The target was a lipoprotein from Asticcacaulis, and the sequence used here may represent just one domain of it.

Target sequence: MRYALFALTLIAVPLSACATTPAPVNAIAKEQPYAGIIKQAGKLKTRSDTYAKTPSLTLLTNEKFQAFTAEVGSLSEQNLKAHLDMKARGTDNDLKCVLKGVSIDLKLKHDALIAAKTDAELQHTLNELSALLSDNIDVITTPATVQSGMDCVLEFGVSGT

Starting binder, an 82-residue minibinder: QYSREEYREKFLELFKKYDKDGSGFLTEDELESALEEFVQAFGLPADAKVKARLLAFQVADKYKAEEVFDLLLANGIVPPSQ

Structure prediction before any mutation:
Amino acid sequence: MRYALFALTLIAVPLSACATTPAPVNAIAKEQPYAGIIKQAGKLKTRSDTYAKTPSLTLLTNEKFQAFTAEVGSLSEQNLKAHLDMKARGTDNDLKCVLKGVSIDLKLKHDALIAAKTDAELQHTLNELSALLSDNIDVITTPATVQSGMDCVLEFGVSGT
Amino acid sequence: QYSREEYREKFLELFKKYDKDGSGFLTEDELESALEEFVQAFGLPADAKVKARLLAFQVADKYKAEEVFDLLLANGIVPPSQ
Repeated sequence: MRYALFALTLIAVPLSACATTPAPVNAIAKEQPYAGIIKQAGKLKTRSDTYAKTPSLTLLTNEKFQAFTAEVGSLSEQNLKAHLDMKARGTDNDLKCVLKGVSIDLKLKHDALIAAKTDAELQHTLNELSALLSDNIDVITTPATVQSGMDCVLEFGVSGT
Repeated sequence: QYSREEYREKFLELFKKYDKDGSGFLTEDELESALEEFVQAFGLPADAKVKARLLAFQVADKYKAEEVFDLLLANGIVPPSQ
């Protein structure tokens, strides 16, 4: 009896689960518009981190920084388009809602960058933007460990559907 | 894994911490801070973090602590208990 239990110890389990499988990556991450968002978010995160090292309100009149803020606004629009694409696919209600959430947050960070009144406010916003850009990548690439099973309740509180 | 009670107790603690005037309501900035600390305390994933920021924007100054916690559950920010 106990020898049969010992013979059943984990042989079937560890050979399949532990061997070489990396953490799953969401297959949607390789499709458009999701792949484009991941690439753009990564690029903008690197630039945001660089600007945050030497924050100065003189950046607000610098053409390269103005182009950077315009690209943040464009990424907001790309996430809204991805929200509409996921709504049309109907395959992941939580991702659908989170993409709209990221779009709104990116717009708010865009507006806060432009409205910064001190070097410290600008740095704080750049640090928050960097974290948001990382989250934009992670919500697309990492399958949710918890699904609410609900429609996006947060759509009540924001304009548009 | 954390129980629903563990999530609830921590959230109520953080809500009280950020309620500077004791009104039972948090401003947007206060609620954002409380939810960021809550997300970090449990290592919650990026989708919960994004949902929490949206929640702060939508519900600040409108709901008491228990009502906000119920919205965390309803939006999948708090994982189901084990």

The site was a largely helical surface of the target, where V98, G101 and V102 formed a nonpolar patch bordered by the acidic D94, D105 and D135. A neighbouring target loop contributed V146, V153 and L154. The starting binder met this surface mainly through helix 3, with additional contacts from N75 in helix 4 and from P79 and P80 in the tail.

All structures and binding effects here were computed rather than measured, and the predictions may be mistaken. Each mutant was built on the best design up to that point, called the reference, and compared with it.

## Mutant 1: K49E

K49E, in binder helix 3, scored below the reference. The original lysine formed a salt bridge with target D135, whereas the glutamate mutant could not be placed on the target with confidence. Reversing the charge probably turned an attraction into a repulsion between two carboxylates. The starting design remained the reference.

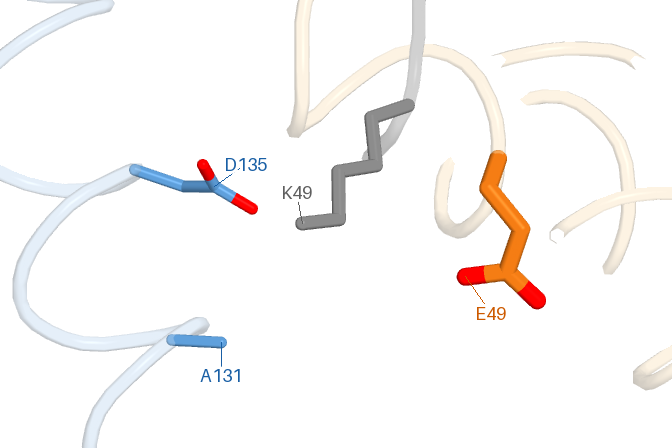
K49E overlaid on the reference pose near target A131 and D135, with the old side chain in gray, the new one in orange and target residues in blue. Each close-up shows one of several predicted models, with close polar atoms joined by dashes; the text goes by what most predictions agree on, which may be fewer bonds.

## Mutant 2: K51R and A74E

With K51R in helix 3 and A74E in helix 4, the modelled interaction got weaker. Binder K51 had paired with target D94 and rested against V98, while A74 only grazed target M150. The mutant gave no reliable pose from which to read new contacts.

Arginine keeps the positive charge but has a broader tip that may have fitted poorly, and glutamate adds negative charge near an already acidic site. Either could have been responsible, and neither was kept.

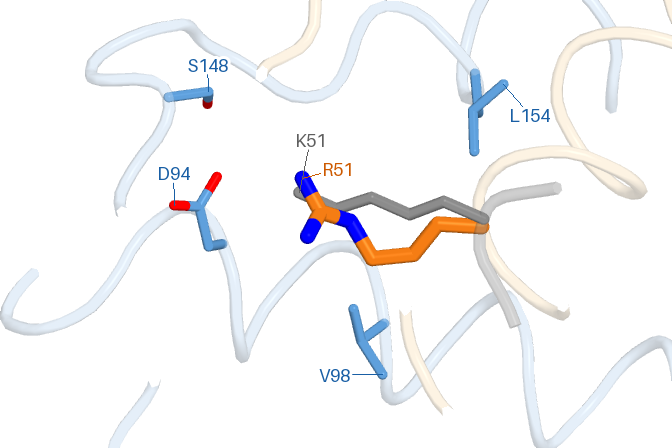
K51R overlaid on the reference pose, with target D94, V98, S148 and L154.

## Mutant 3: L71Q and A74K

The helix 4 pair L71Q and A74K scored above the reference. Binder L71 had made no lasting contact with the target, and the new glutamine just brushed target V153. At position 74, the alanine's faint contact with target M150 gave way to a lysine packed against V153.

Lysine has a long hydrocarbon stem that can cover a nonpolar residue while its charged end stays in water. That could explain the gain, although the two mutations were not tested separately. Both were carried forward.

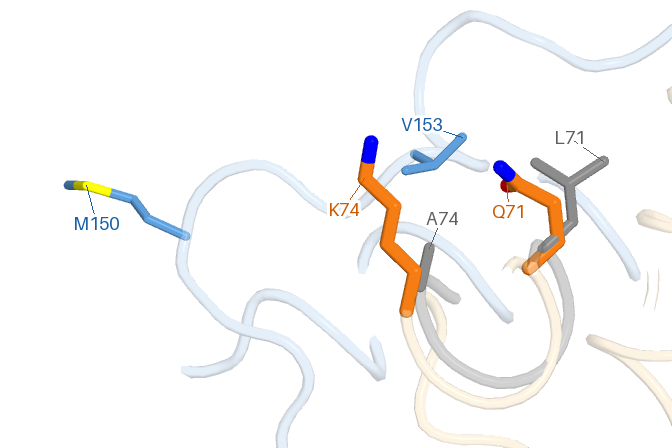
L71Q and A74K beside target M150 and V153.

## Mutant 4: R53V and N75D

Combining R53V in helix 3 with N75D in helix 4 made the modelled interaction much weaker. In the reference, binder R53 formed salt bridges with target D105 and D135. Binder N75 lay against target V153 and hydrogen-bonded to its backbone. The mutant had no dependable placement.

Aspartate lacks the hydrogen-bond donor of asparagine and would put a charge against a nonpolar loop, while valine is less comfortable in a helix than arginine. The loss could not be assigned to either mutation alone, and both were dropped.

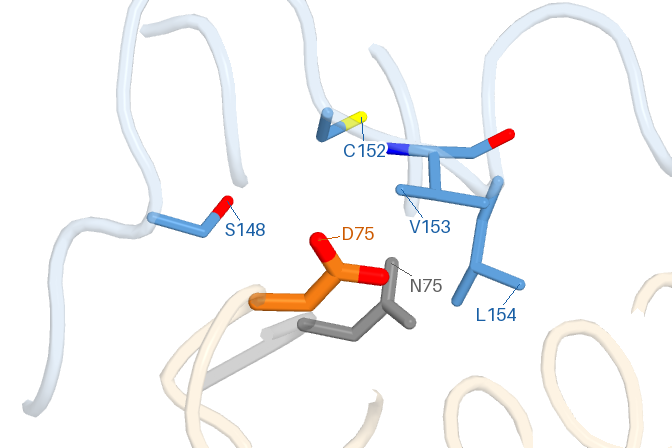
N75D overlaid on the reference pose, with target S148, C152, V153 and L154.

## Mutant 5: K51M

K51M, in helix 3, scored far below the reference. The lysine had packed against target D94, V98 and L154, and its amine formed a salt bridge with D94. With methionine, the binding pose became uncertain. Methionine is a fair substitute for the stem of lysine but has no charge, which suggested that nonpolar packing alone was insufficient here. K51 stayed.

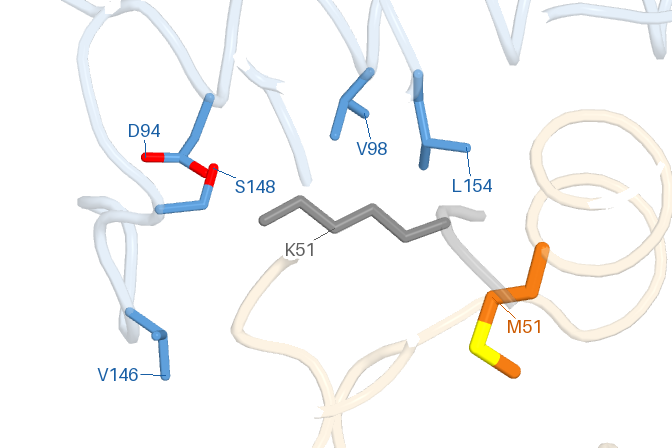
K51M overlaid on the reference pose, with target D94, V98, V146, S148 and L154.

## Mutant 6: K49F and L54N

The modelled interaction weakened sharply with K49F and L54N, both in helix 3. Binder K49 had supplied a salt bridge to target D135, and binder L54 had covered target G101 and L154. No trustworthy pose emerged for the mutant.

Phenylalanine cannot balance an aspartate's charge, and asparagine brings a polar amide to a surface with few hydrogen-bond partners. Both were plausible liabilities, but their shares were unresolved. The reference was unchanged.

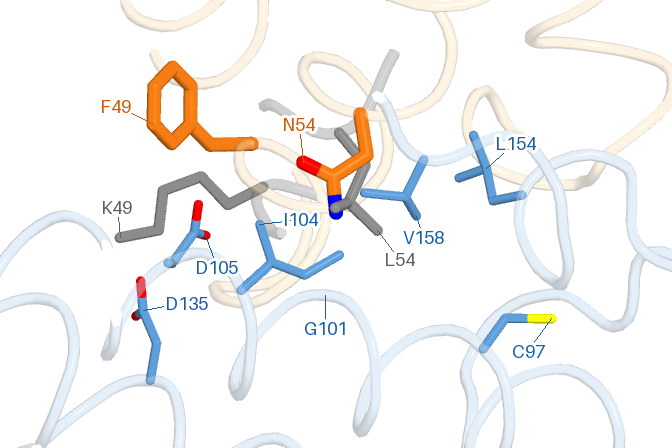
K49F and L54N overlaid on the reference pose, with target residues including G101, I104, D135 and L154.

## Mutant 7: A46S

A46S, in helix 3, came in far below the reference. The alanine had sat against target D135, and the serine mutant could not be positioned reliably. A hydroxyl may be costly to bury in a close contact, and serine supports a helix less well than alanine. Still, the contacts did not explain so large an effect from so small a change. A46 was retained.

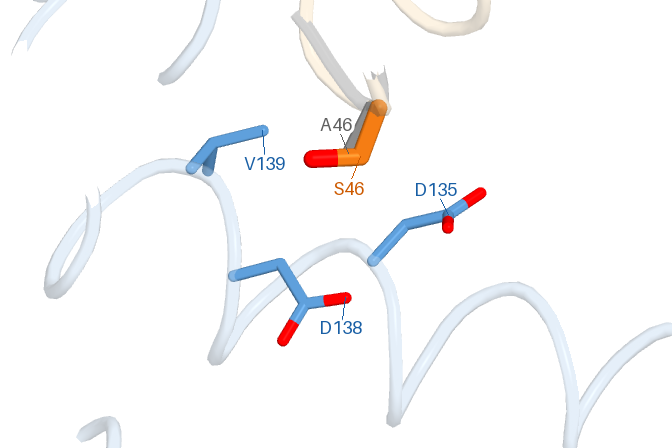
A46S overlaid on the reference pose, with target D135, D138 and V139.

## Mutant 8: D47R

With D47R in helix 3, the modelled interaction got much stronger. The aspartate had made only glancing contacts with target V98, V139, A144, T145 and V146. Arginine formed salt bridges with target D92 and D94, packed against L95, V98 and V139, and hydrogen-bonded to the backbone of V139. The binder shifted on the target, and its P80 lost contact with target V146.

The mutation replaced a short acid near other acids with a long, basic side chain. Arginine appeared to suit both parts of this pocket, with its stem on the nonpolar residues and its guanidinium group among the oxygen atoms. This mutant became the reference.

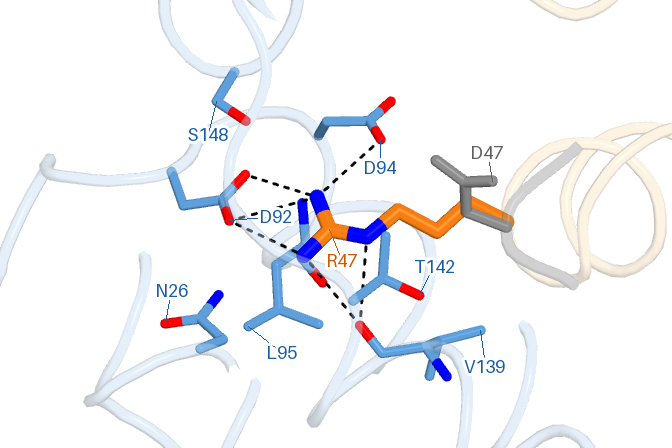
D47R among target residues including D92, D94, L95 and V139.

## Mutant 9: L55Y

L55Y, in helix 3, scored about level with the reference. Leucine had lightly touched target L154, whereas tyrosine packed against target V153. Binder R47 also gained a contact with target T142. These additions brought no clear predicted benefit, perhaps because position 55 lay at the rim of the interface. The leucine stayed.

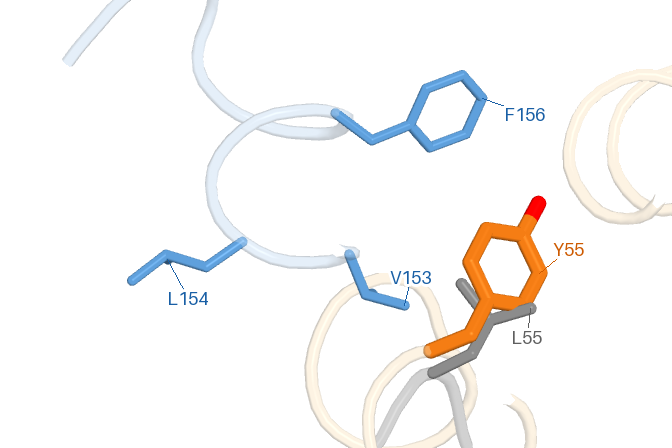
L55Y beside target V153, L154 and F156.

## Mutant 10: L54M

The helix 3 mutation L54M strengthened the modelled interaction. In the current reference, leucine packed only against target G101. Methionine kept that contact and also reached target L154.

A glycine in a helix leaves a shallow hollow that a partner's side chain can fill. The unbranched, flexible methionine probably covered this hollow and bridged to the neighbouring loop more easily than leucine did. M54 was carried forward.

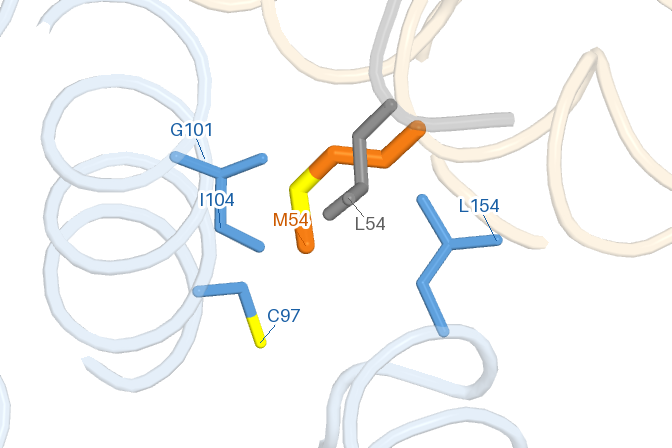
L54M with target C97, G101, I104 and L154.

## Mutant 11: A46V and R53Y

A46V and R53Y, both in helix 3, together scored below the reference. Valine kept the alanine's contacts with target D135 and D138 and added V139. Tyrosine only skimmed target D105, where arginine had formed a salt bridge. The pose moved, bringing binder R47 into packing contact with target D94 and binder F57 against target L108.

The added contacts did not amount to a better predicted fit. The branched valine may have crowded a close approach, or the tyrosine ring may have suited its surroundings poorly. Neither mutation was adopted.

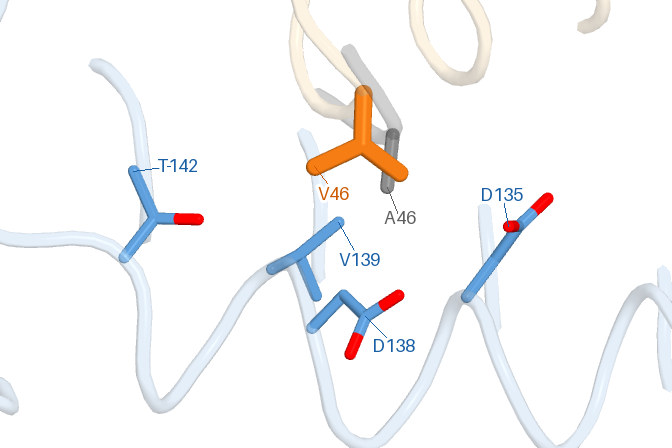
A46V with target D135, D138, V139 and T142.

## Mutant 12: R47N

R47N, in helix 3, left the modelled interaction far weaker. The arginine's salt bridges to target D92 and D94, its packing on L95, V98 and V139, and its hydrogen bond to the V139 backbone all disappeared. Asparagine made only light contact with target D94, V98, V139 and A144. Much like the original aspartate, it seemed to lack both the reach and the positive charge for this pocket. R47 remained.

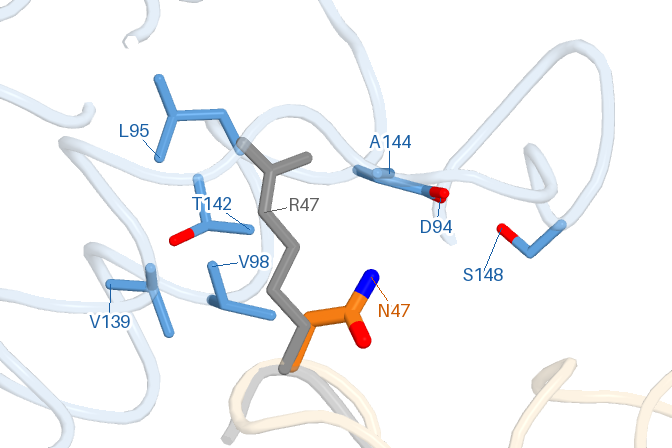
R47N among target residues including D94, L95, V98 and V139.

## Mutant 13: R47Y and L55I

The mutant carrying R47Y and L55I in helix 3 scored far below the reference. Tyrosine packed against target D94, V98, P143 and A144, but replaced neither the arginine's salt bridges nor its backbone hydrogen bond. Isoleucine lost the contact that L55 had made with target L154. The binder changed position, and its Q58 met target F156.

Given the R47N result, removing the arginine was the likelier cause, and aromatic bulk appeared to be no substitute for it. A contribution from L55I could not be excluded. Both mutations were discarded.

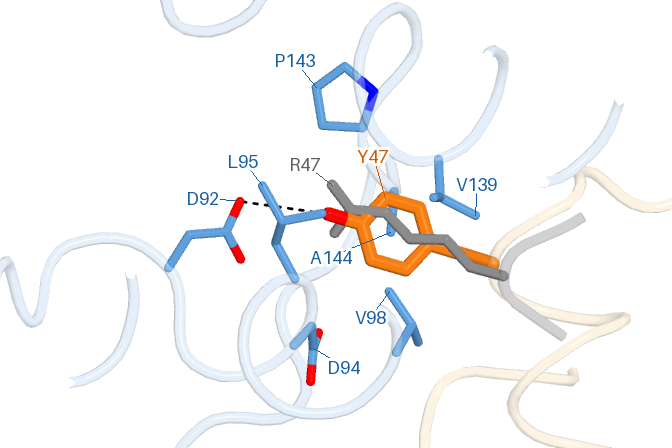
R47Y among target residues including D92, D94, V98, P143 and A144.

## Mutant 14: M54F

Introducing M54F into helix 3 weakened the modelled interaction. Phenylalanine retained the methionine's contacts with target G101 and L154 and added I104, so lost contacts did not account for the result. The rigid ring may have settled into the shallow hollow less well than a flexible chain. M54 was kept.

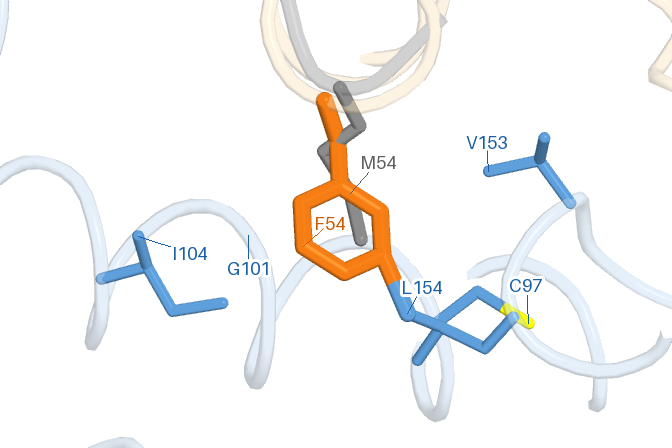
M54F with target C97, G101, I104, V153 and L154.

## Mutant 15: E36K and F57W

E36K in helix 2 and F57W in helix 3 together scored above the reference. Neither glutamate nor lysine at position 36 held a consistent contact with the target. F57 had held none either, but tryptophan packed against target I104, D105 and L108. Binder L55 and Q58 also gained contacts with target V153.

The larger indole ring appeared to extend the nonpolar interface along the target helix. E36K may have helped at longer range by making the binder less negative, and the two effects were not separated. Both mutations entered the reference.

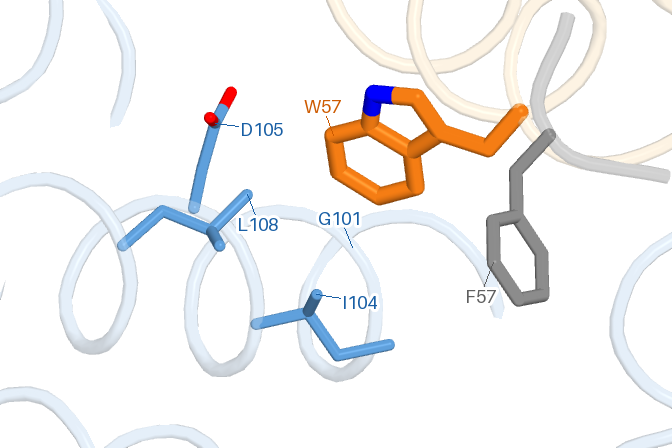
F57W with target G101, I104, D105 and L108.

## Mutant 16: R53I

With R53I in helix 3, the modelled interaction got stronger. Arginine had formed salt bridges with target D105 and D135, whereas isoleucine made only marginal contact with D105. Binder L55 also lost its packing against target V153.

The contacts offered no explanation for the gain. Exposed salt bridges can contribute little once the costs of shedding water and ordering a long side chain are paid, which may have applied here. The result also cautioned against blaming mutants 4 and 11 simply on the loss of R53. I53 was carried forward.

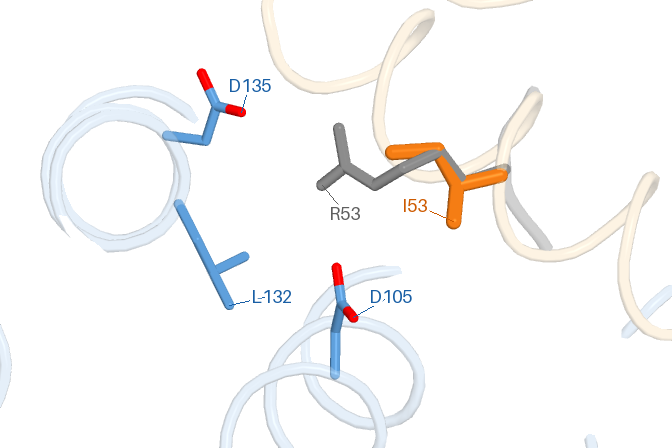
R53I with target D105, L132 and D135.

## Mutant 17: K49L

K49L, in helix 3, scored far below the reference. Lysine had both packed against target D135 and formed a salt bridge with it, while leucine scarcely reached it. The pose shifted, breaking a salt bridge that binder K36 had by then formed with target E128 and separating binder W57 from target G101.

Together with K49E, this suggested that the charge pair at position 49 helped hold the binder in register. The lysine stayed.

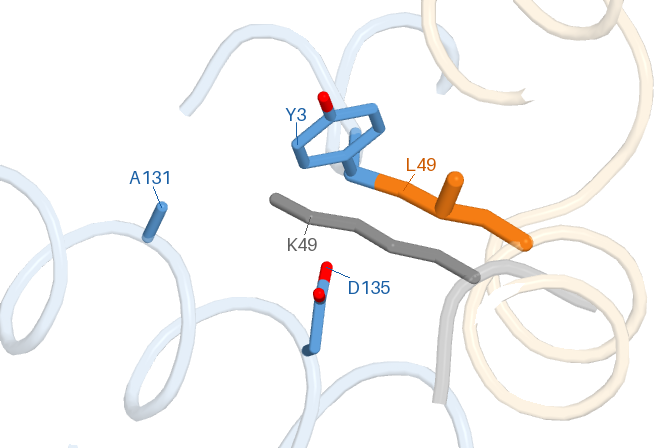
K49L with target Y3, A131 and D135.

## The resulting design

Mutant 16 was the best design overall. It carried E36K, D47R, R53I, L54M, F57W, L71Q and A74K, scored far above the starting binder, and had a confidently predicted interface.

Final sequence: QYSREEYREKFLELFKKYDKDGSGFLTEDELESALKEFVQAFGLPARAKVKAIMLAWQVADKYKAEEVFDQLLKNGIVPPSQ

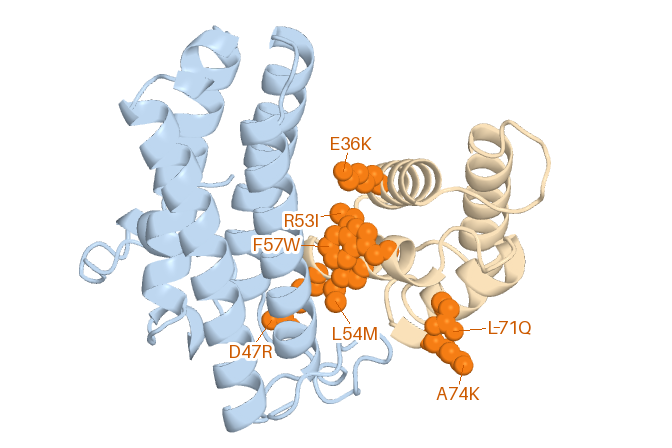
The final complex, with the target in pale blue, the binder in pale orange and the side chains that differ from the start as orange spheres.

## What this target wants from a binder

The predictions favored a helix with a nonpolar centre and positive charges placed beside particular target aspartates. Binder R47 gave the largest modelled gain, and in the final complex it paired with target D92, packed against L95, V98 and V139, and hydrogen-bonded to the V139 backbone. Lysines were favored at binder position 49, facing target D135, and at position 51, facing target D94. Position 53 was the exception, where isoleucine scored above a salt-bridging arginine.

At the centre, binder V50, which was never varied, covered target V98, G101 and V102. Position 54 did best with a flexible methionine, lying against target C97, G101, L154 and F156. Binder W57 extended that surface across target G101, I104, D105, L108 and F156. Position 46 fared best as a small alanine against target D135 and D138.

Around the edge, binder K36 paired with target E128, while binder Q58 and N75 packed against target L154 and V153, respectively. K36, W57, Q71 and K74 all arrived in paired mutations, so their individual value remained uncertain.

The predictions argued against neutral or acidic residues at binder positions 47 and 49, methionine at 51, serine at 46 and phenylalanine at 54. Acidic substitutions at 74 and 75 and asparagine at 54 also appeared in lower-scoring mutants, though only alongside other mutations. Extra contacts did not reliably improve predicted binding, and the favored side chains were those whose charge, reach and shape appeared to match the surface they faced.